The starting design was a nanobody directed against the bacterial UPF0235 protein A2945_00530, modelled across a helix of the target and its neighbouring loops. All structures and binding outcomes described here were computed, and none was measured.

Target sequence: MKIFVRVKPNAKEERVEKIDPPQGRAGEPHFKVSVKEPPTEGRANWAVERIIGKHFGVPPSRVRIVSGRASREKIVEIM

Starting nanobody sequence: QVQLVESGGGMVQPGGSLRLSCAASGFTSDYSIMQWVRRAPGKGPEWVSDIIDLGGYTWYADSVKGRFTISRDNAKNTLYLQMNSLKPEDTALYYCARIEYSDYYRTEHWGQGTQVTVSS

Structure prediction before any mutation:
């Protein structure tokens, strides 16, 4: 299963919120993901994989950012 | 640079216990996932358990829930798997793995494995 994620790093609270896709983009579910970690040294990406795993009830090792590792806009695969 | 060395495997009778260890070195970040994966004879790899270093969260495969406990000693940089109530189907080569996060990529590091054999 693939999802689209928009990341807000350095947030005060962790949050996963389902959102509507941007106009003109249909298909895979979209989420806004807020993480407390900064966007450097892989910290935000670690936090994204962890919090998405928690949200979907899967181990974080089964969550992979497959596109956009250096971008706020990511494609995440849940295996 | 990351090195993982498993130990503590051996032969036990059904119902017995073993504690596996994985000594980790050469890493530079606390942001990682550590896990145990096993490979039974003639089978592909089977995920066993995850632990997250910073949050203390643990996850288990259904086949081992209630019998296995993953833990970590941060002072020794050592990951453990306490295996109780062992069954013949737990016979496998057990691997330790560390998933590292740096800048813009994700890297997996694996040990060589330690053998667990459960047999009468």
């Amino acid at each position: 299963m693939k999802i689209f994620v928009r990341v807000k790093p350095n947030a005060k609270e962790e949050r996963v919120e389902k959102i509507d896709p941007p106009q003109g983009r249909a298909g895979e579910p979209h989420f806004k993901v807020s993480v407390k970690e900064p966007p450097t040294e892989g910290r935000a990406n670690w936090a994204v994989e962890r919090i998405i795993g928690k949200h979907f009830g899967v181990p974080p090792s089964r969550v992979r950012i497959v596109s956009g590792r250096a971008s706020r806009e990511k494609i995440v695969e849940i295996m | 640079q990351v090195q993982l060395v498993e130990s503590g495997g051996g032969m036990v009778q059904p119902g017995g216990s073993l504690r596996l260890s994985c000594a980790a070195s050469g890493f530079t970040s606390d942001y990682s996932i550590m896990q145990w994966v096993r490979r039974a004879p003639g089978k592909g790899p089977e995920w066993v358990s995850d632990i997250i270093d910073l949050g203390g969260y643990t996850w288990y495969a259904d086949s081992v829930k209630g019998r296995f406990t993953i833990s970590r000693d941060n002072a020794k940089n050592t990951l453990y798997l306490q295996m109780n109530s062992l069954k013949p189907e737990d016979t496998a080569l057990y691997y330790c793995a560390r998933i590292e996060y740096s800048d813009y990529y994700r890297t997996e590091h694996w040990g060589q494995g330690t053998q667990v054999t459960v047999s009468s």

Numbering ran sequentially along each chain, without an antibody scheme. The binder's Tyr31, Ile52, Leu54 and Tyr101 surrounded target Trp46, while its Ile33, Trp47 and Trp59 covered target Pro59 and Pro60. Next to these prolines, target Ser61 was hydrogen-bonded to binder Gln35 and Asp50. From CDR3, Arg106 and Glu108 formed salt bridges with target Glu49 and Arg64, respectively. Each step was compared with the parent sequence, meaning the best design up to that point.

The first step was Tyr31Asn in CDR1, where the tyrosine lay against target Glu37, Arg43 and Trp46. The variant ranked worse and was dropped. It could not be placed reliably on the target, but a small polar amide probably could not replace the broad surface of the ring.

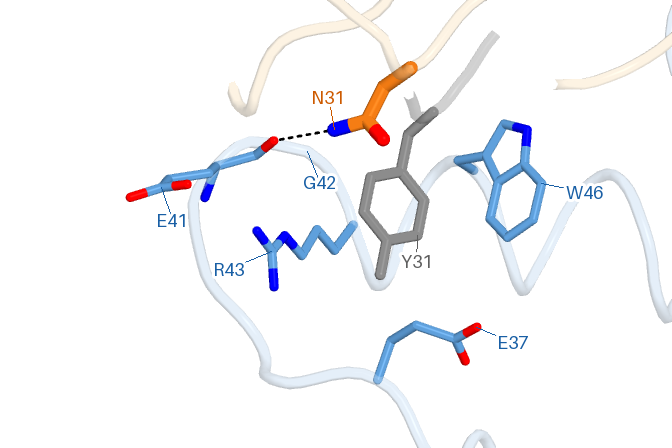
Tyr31Asn near target Glu37, Arg43 and Trp46, with the old side chain in gray, the new one in orange and target residues in blue. These views use one predicted model apiece and draw its polar contacts as dashes; the text follows the consensus of the predictions, so the two can differ.

Tyr105Gln changed a CDR3 residue that only grazed target Arg69. The ranking was essentially unchanged, and the parent sequence stayed. Glutamine grazed the same arginine, suggesting that the ring had contributed little. Elsewhere, binder Asp50 came against target Pro59.

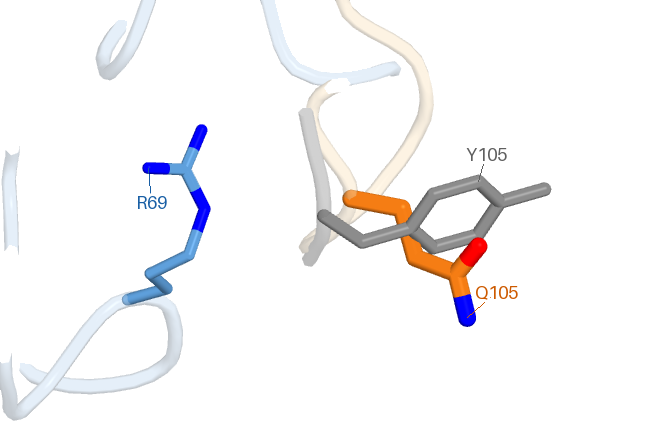
Tyr105Gln beside target Arg69.

Tyr105Phe removed just the hydroxyl from that tyrosine at the edge of target Arg69. This was predicted to be harmless, though it offered no gain and was not kept. Phenylalanine made the same faint contact, so the hydroxyl appeared dispensable.

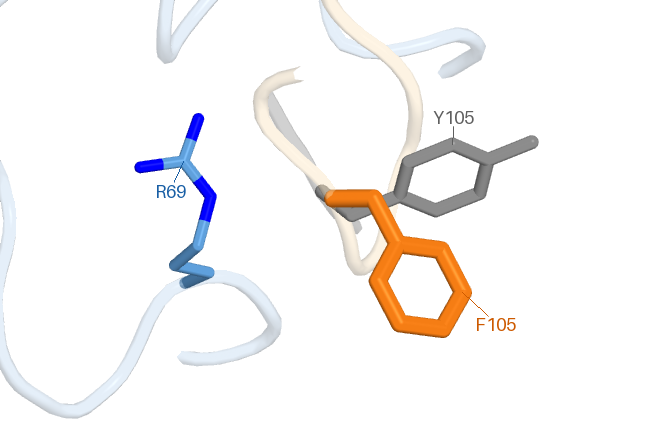
Tyr105Phe beside target Arg69.

Tyr31Val put a small, branched hydrophobic residue in place of the ring that met target Glu37, Arg43 and Trp46. The variant was predicted to bind more weakly and was set aside. No dependable pose emerged. Since asparagine had also fallen short, the position seemed to need the size or aromatic character of tyrosine, which can lie flat against arginine and tryptophan side chains.

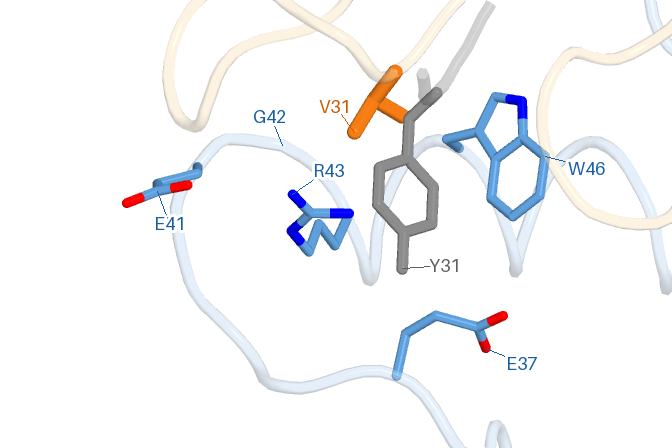
Tyr31Val with target Glu37, Arg43 and Trp46.

In CDR2, Ile52Ala shortened a side chain nestled among target Trp46, Arg50 and Pro60. The modelled interface deteriorated, and the parent sequence kept isoleucine. The variant's placement was uncertain, but in this sequence the lost nonpolar contact may have had nothing to compensate for it.

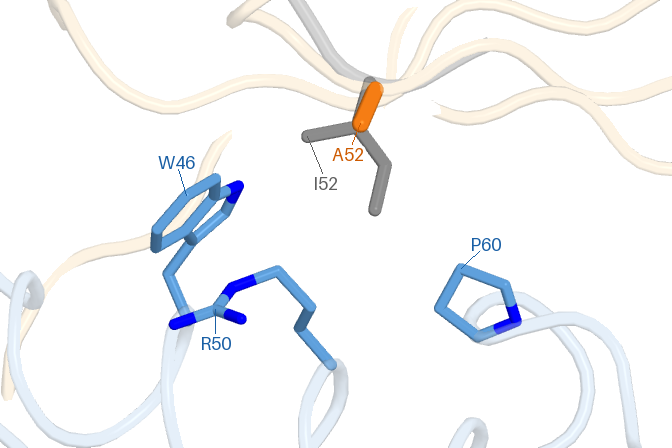
Ile52Ala, laid onto the earlier design's pose, with target Trp46, Arg50 and Pro60.

Tyr105Ser replaced the ring that skimmed target Arg69 with a small polar group. It ranked about level with the parent sequence and was not adopted. The serine's backbone hydrogen-bonded to Arg69, and binder Asp50 again met target Pro59, without evident benefit. Position 105 thus appeared indifferent to quite dissimilar side chains.

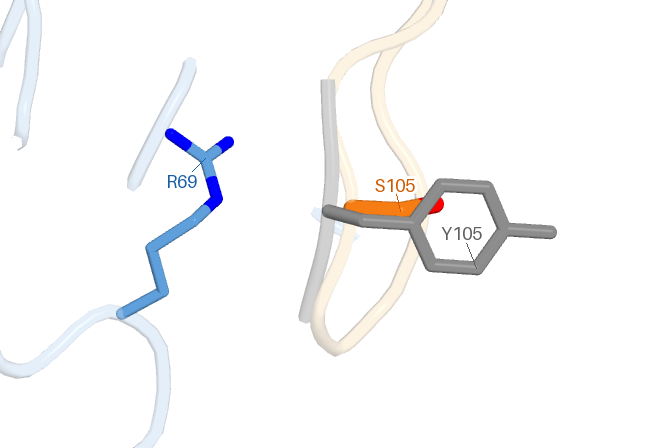
Tyr105Ser next to target Arg69.

Tyr104Trp enlarged the neighbouring CDR3 ring, which rested on target Ala70. The ranking hardly moved, so tyrosine stayed. The variant could not be positioned with confidence, leaving it unclear how the larger ring was accommodated.

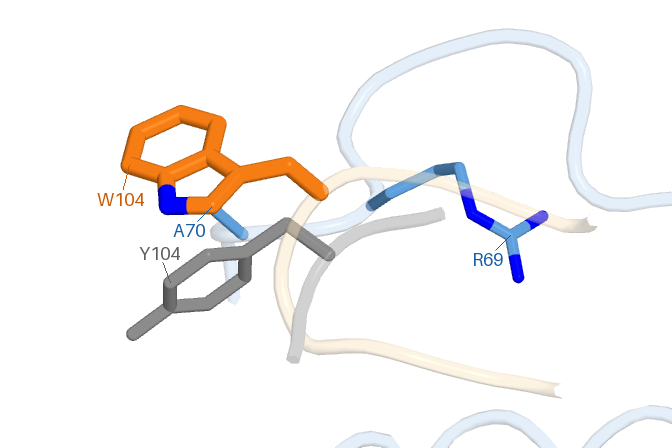
Tyr104Trp with target Arg69 and Ala70.

Tyr104Ile exchanged the same ring on target Ala70 for an aliphatic side chain. The substitution was expected neither to help nor to hurt, and it was not carried forward. Isoleucine lay against target Arg69 and Ala70, its backbone hydrogen-bonded to Arg69, and binder Asp50 reached target Pro59. These added contacts may have been worth little, or may merely have offset the loss of the ring.

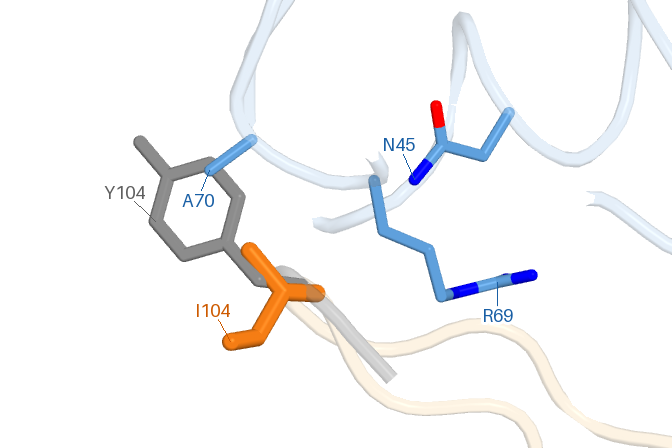
Tyr104Ile with target Asn45, Arg69 and Ala70.

Arg106His altered a CDR3 residue in mixed surroundings: the arginine formed a salt bridge with target Glu49 but also lay against the like-charged target Arg64. The change was predicted to be harmful and was rejected. There was no trustworthy pose to inspect. Histidine is shorter and mostly neutral, so losing the salt bridge plausibly cost more than any relief from repulsion returned.

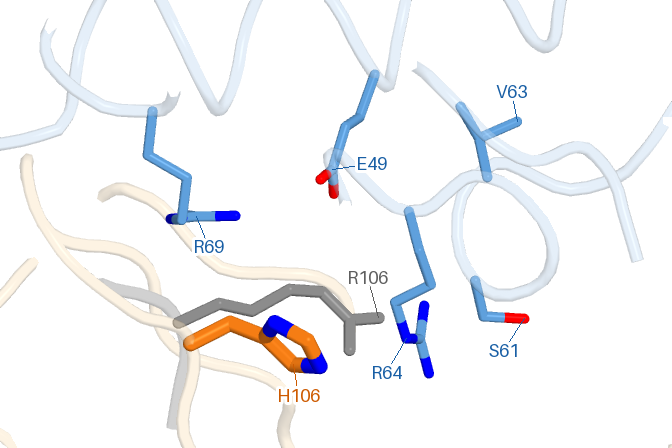
Arg106His among target Glu49, Ser61, Val63 and Arg64.

Ile52Asp introduced a negative charge where isoleucine touched target Trp46, Arg50 and Pro60. The variant ranked worse, leaving the parent sequence as it was. Its contacts could not be assigned reliably. Although aspartate might pair with Arg50, stripping water from a carboxylate between a tryptophan and a proline was likely to be costly.

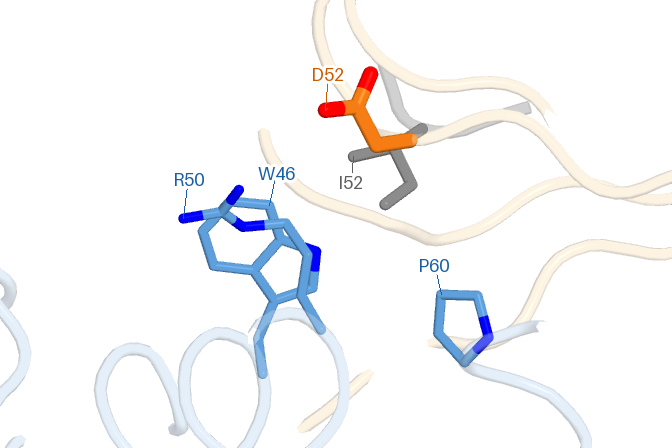
Ile52Asp among target Trp46, Arg50 and Pro60.

Tyr57Asp placed a negative charge further along CDR2, where the tyrosine had no consistent contact with the target. The modelled interface improved, and this variant became the parent sequence. Asp57 formed a salt bridge with target Lys54. The gain probably came from giving an unengaged position a charge complementary to this basic side of the target helix.

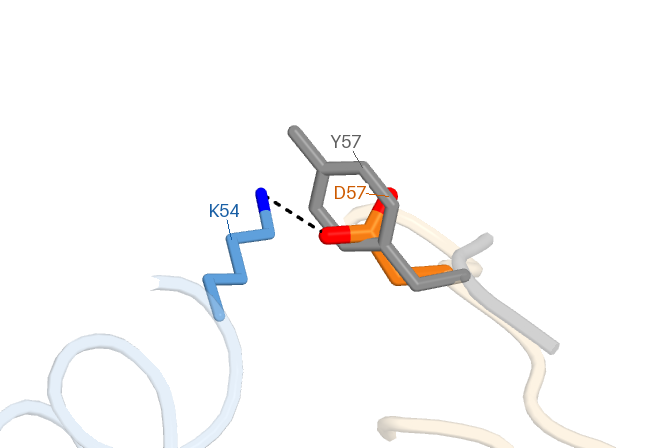
Tyr57Asp beside target Lys54.

Asp53Ser removed a charge from another CDR2 residue that lacked a stable target contact. The variant was predicted to bind more tightly, and Ser53 joined Asp57 in the parent sequence. Serine only brushed target Trp46, too little to explain the result. Removing a carboxylate near that ring, or near the newly acidic binder position 57, may have suited the loop.

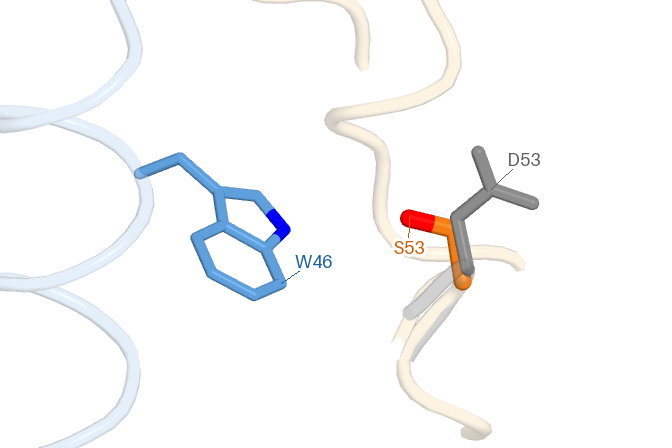
Asp53Ser near target Trp46.

At the base of CDR3, Ile99Leu moved the branch point of a side chain that leaned on target Ser61. It ranked better and was carried forward. Leucine still touched Ser61, and the new contacts appeared elsewhere. Binder Trp59 hydrogen-bonded to the backbone of target Val58, while binder Arg106 settled against target Glu49 and hydrogen-bonded to the backbone of target Pro60. Leucine's shape may have let the surrounding residues seat more closely.

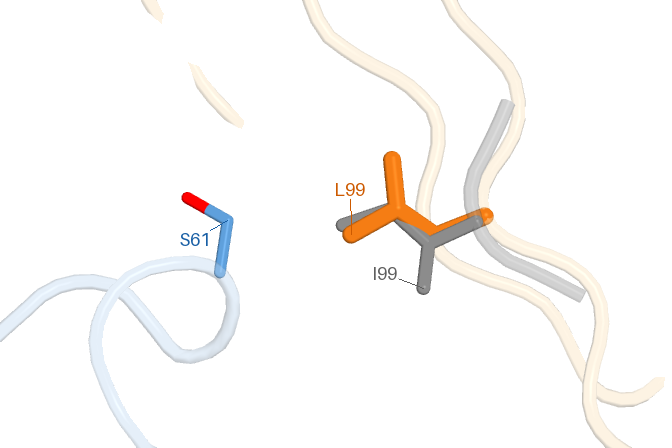
Ile99Leu beside target Ser61.

Ile52Ala was then tried in the parent sequence carrying Ser53, Asp57 and Leu99, where isoleucine still touched target Trp46, Arg50 and Pro60. This time it was predicted to be helpful, and it was kept. Alanine retained only the contact with Arg50, but binder Ile33 reached target Trp46, binder Trp59 lay against target Lys54, and binder Asp57 gained a salt bridge with target Arg50.

The smaller side chain may have made room for Arg50 to pair with Asp57, a partner that was absent when the same substitution ranked worse. That remained an inference, because the two backgrounds also differed at positions 53 and 99.

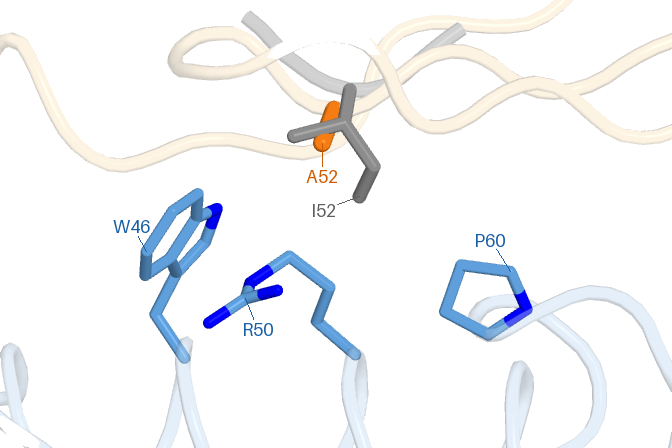
Ile52Ala with target Trp46, Arg50 and Pro60.

Asp50His changed a CDR2 residue that now sat against target Pro59 and Pro60 and hydrogen-bonded to both the backbone and the side chain of target Ser61. The modelled interface deteriorated sharply, and aspartate was retained. No reliable placement was found. A bulkier ring probably could not reproduce the way a compact carboxylate accepts hydrogen bonds from a backbone amide and a hydroxyl together.

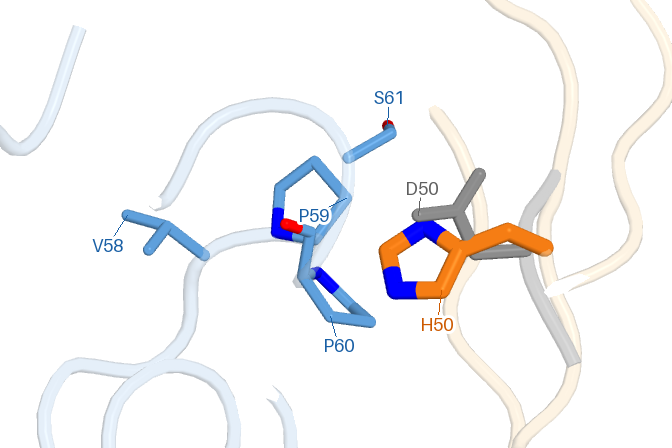
Asp50His, laid onto the earlier design's pose, with target Val58, Pro59, Pro60 and Ser61.

Asp50Gly removed the side chain that engaged target Pro59, Pro60 and Ser61. It was expected to hurt binding and was discarded. Glycine made no lasting contact with the target. Binder Asp57 and Trp59 shifted their packing from target Lys54 to Arg50, and binder Tyr31 lost touch with target Glu37. The aspartate therefore seemed to help align the wider interface.

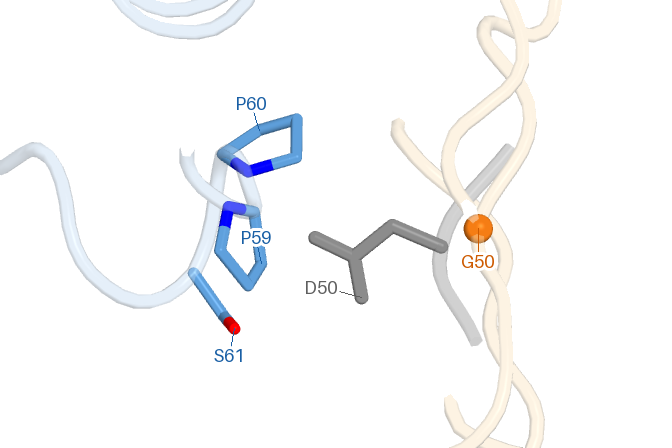
Asp50Gly with target Pro59, Pro60 and Ser61.

Asp50Gln offered a longer, neutral amide in place of the carboxylate bonded to target Ser61 beside the prolines. The variant was predicted to bind far more weakly, and the parent sequence stood. Its pose was unresolved. Both glutamine and histidine had cost more than glycine, which suggested that crowding this site was more damaging than leaving it empty.

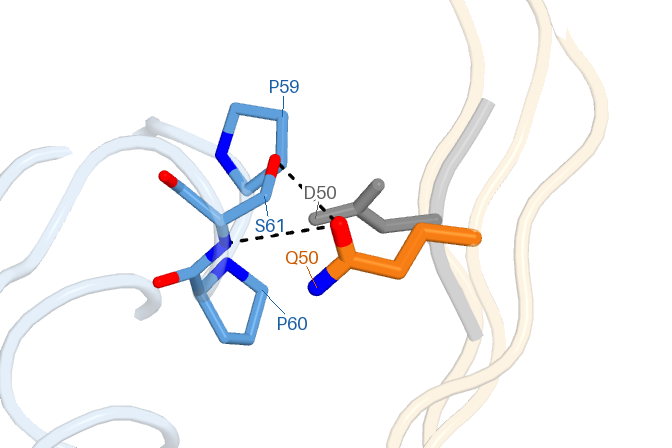
Asp50Gln with target Pro59, Pro60 and Ser61.

The best design overall was Ile52Ala/Asp53Ser/Tyr57Asp/Ile99Leu. It ranked far better than the starting design, and its interface was predicted with confidence.

Final nanobody sequence: QVQLVESGGGMVQPGGSLRLSCAASGFTSDYSIMQWVRRAPGKGPEWVSDIASLGGDTWYADSVKGRFTISRDNAKNTLYLQMNSLKPEDTALYYCARLEYSDYYRTEHWGQGTQVTVSS

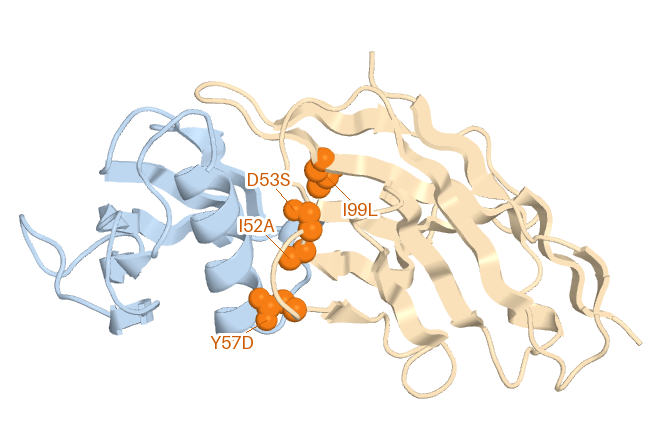
The whole final complex, with the target in pale blue, the binder in pale orange and the side chains of Ile52Ala/Asp53Ser/Tyr57Asp/Ile99Leu as orange spheres.

Against this target, the predictions favored a binder with a compact aspartate at position 50 to hold target Ser61, a tyrosine at 31 against target Arg43 and Trp46, and an arginine at 106 to reach target Glu49. Binder Trp59 and Tyr101 also made broad aromatic contacts, though neither was varied. The target's Arg50 and Lys54 were best met by aspartate at binder position 57, and serine at 53 and leucine at 99 were preferred to the starting residues. Alanine at 52 was favored only in the background containing those substitutions, whereas the starting background preferred isoleucine. Positions 104 and 105 tolerated varied side chains without gain. The predictions argued against small residues at 31, histidine at 106, aspartate at 52 in the starting background, and removing or, above all, enlarging the side chain at 50.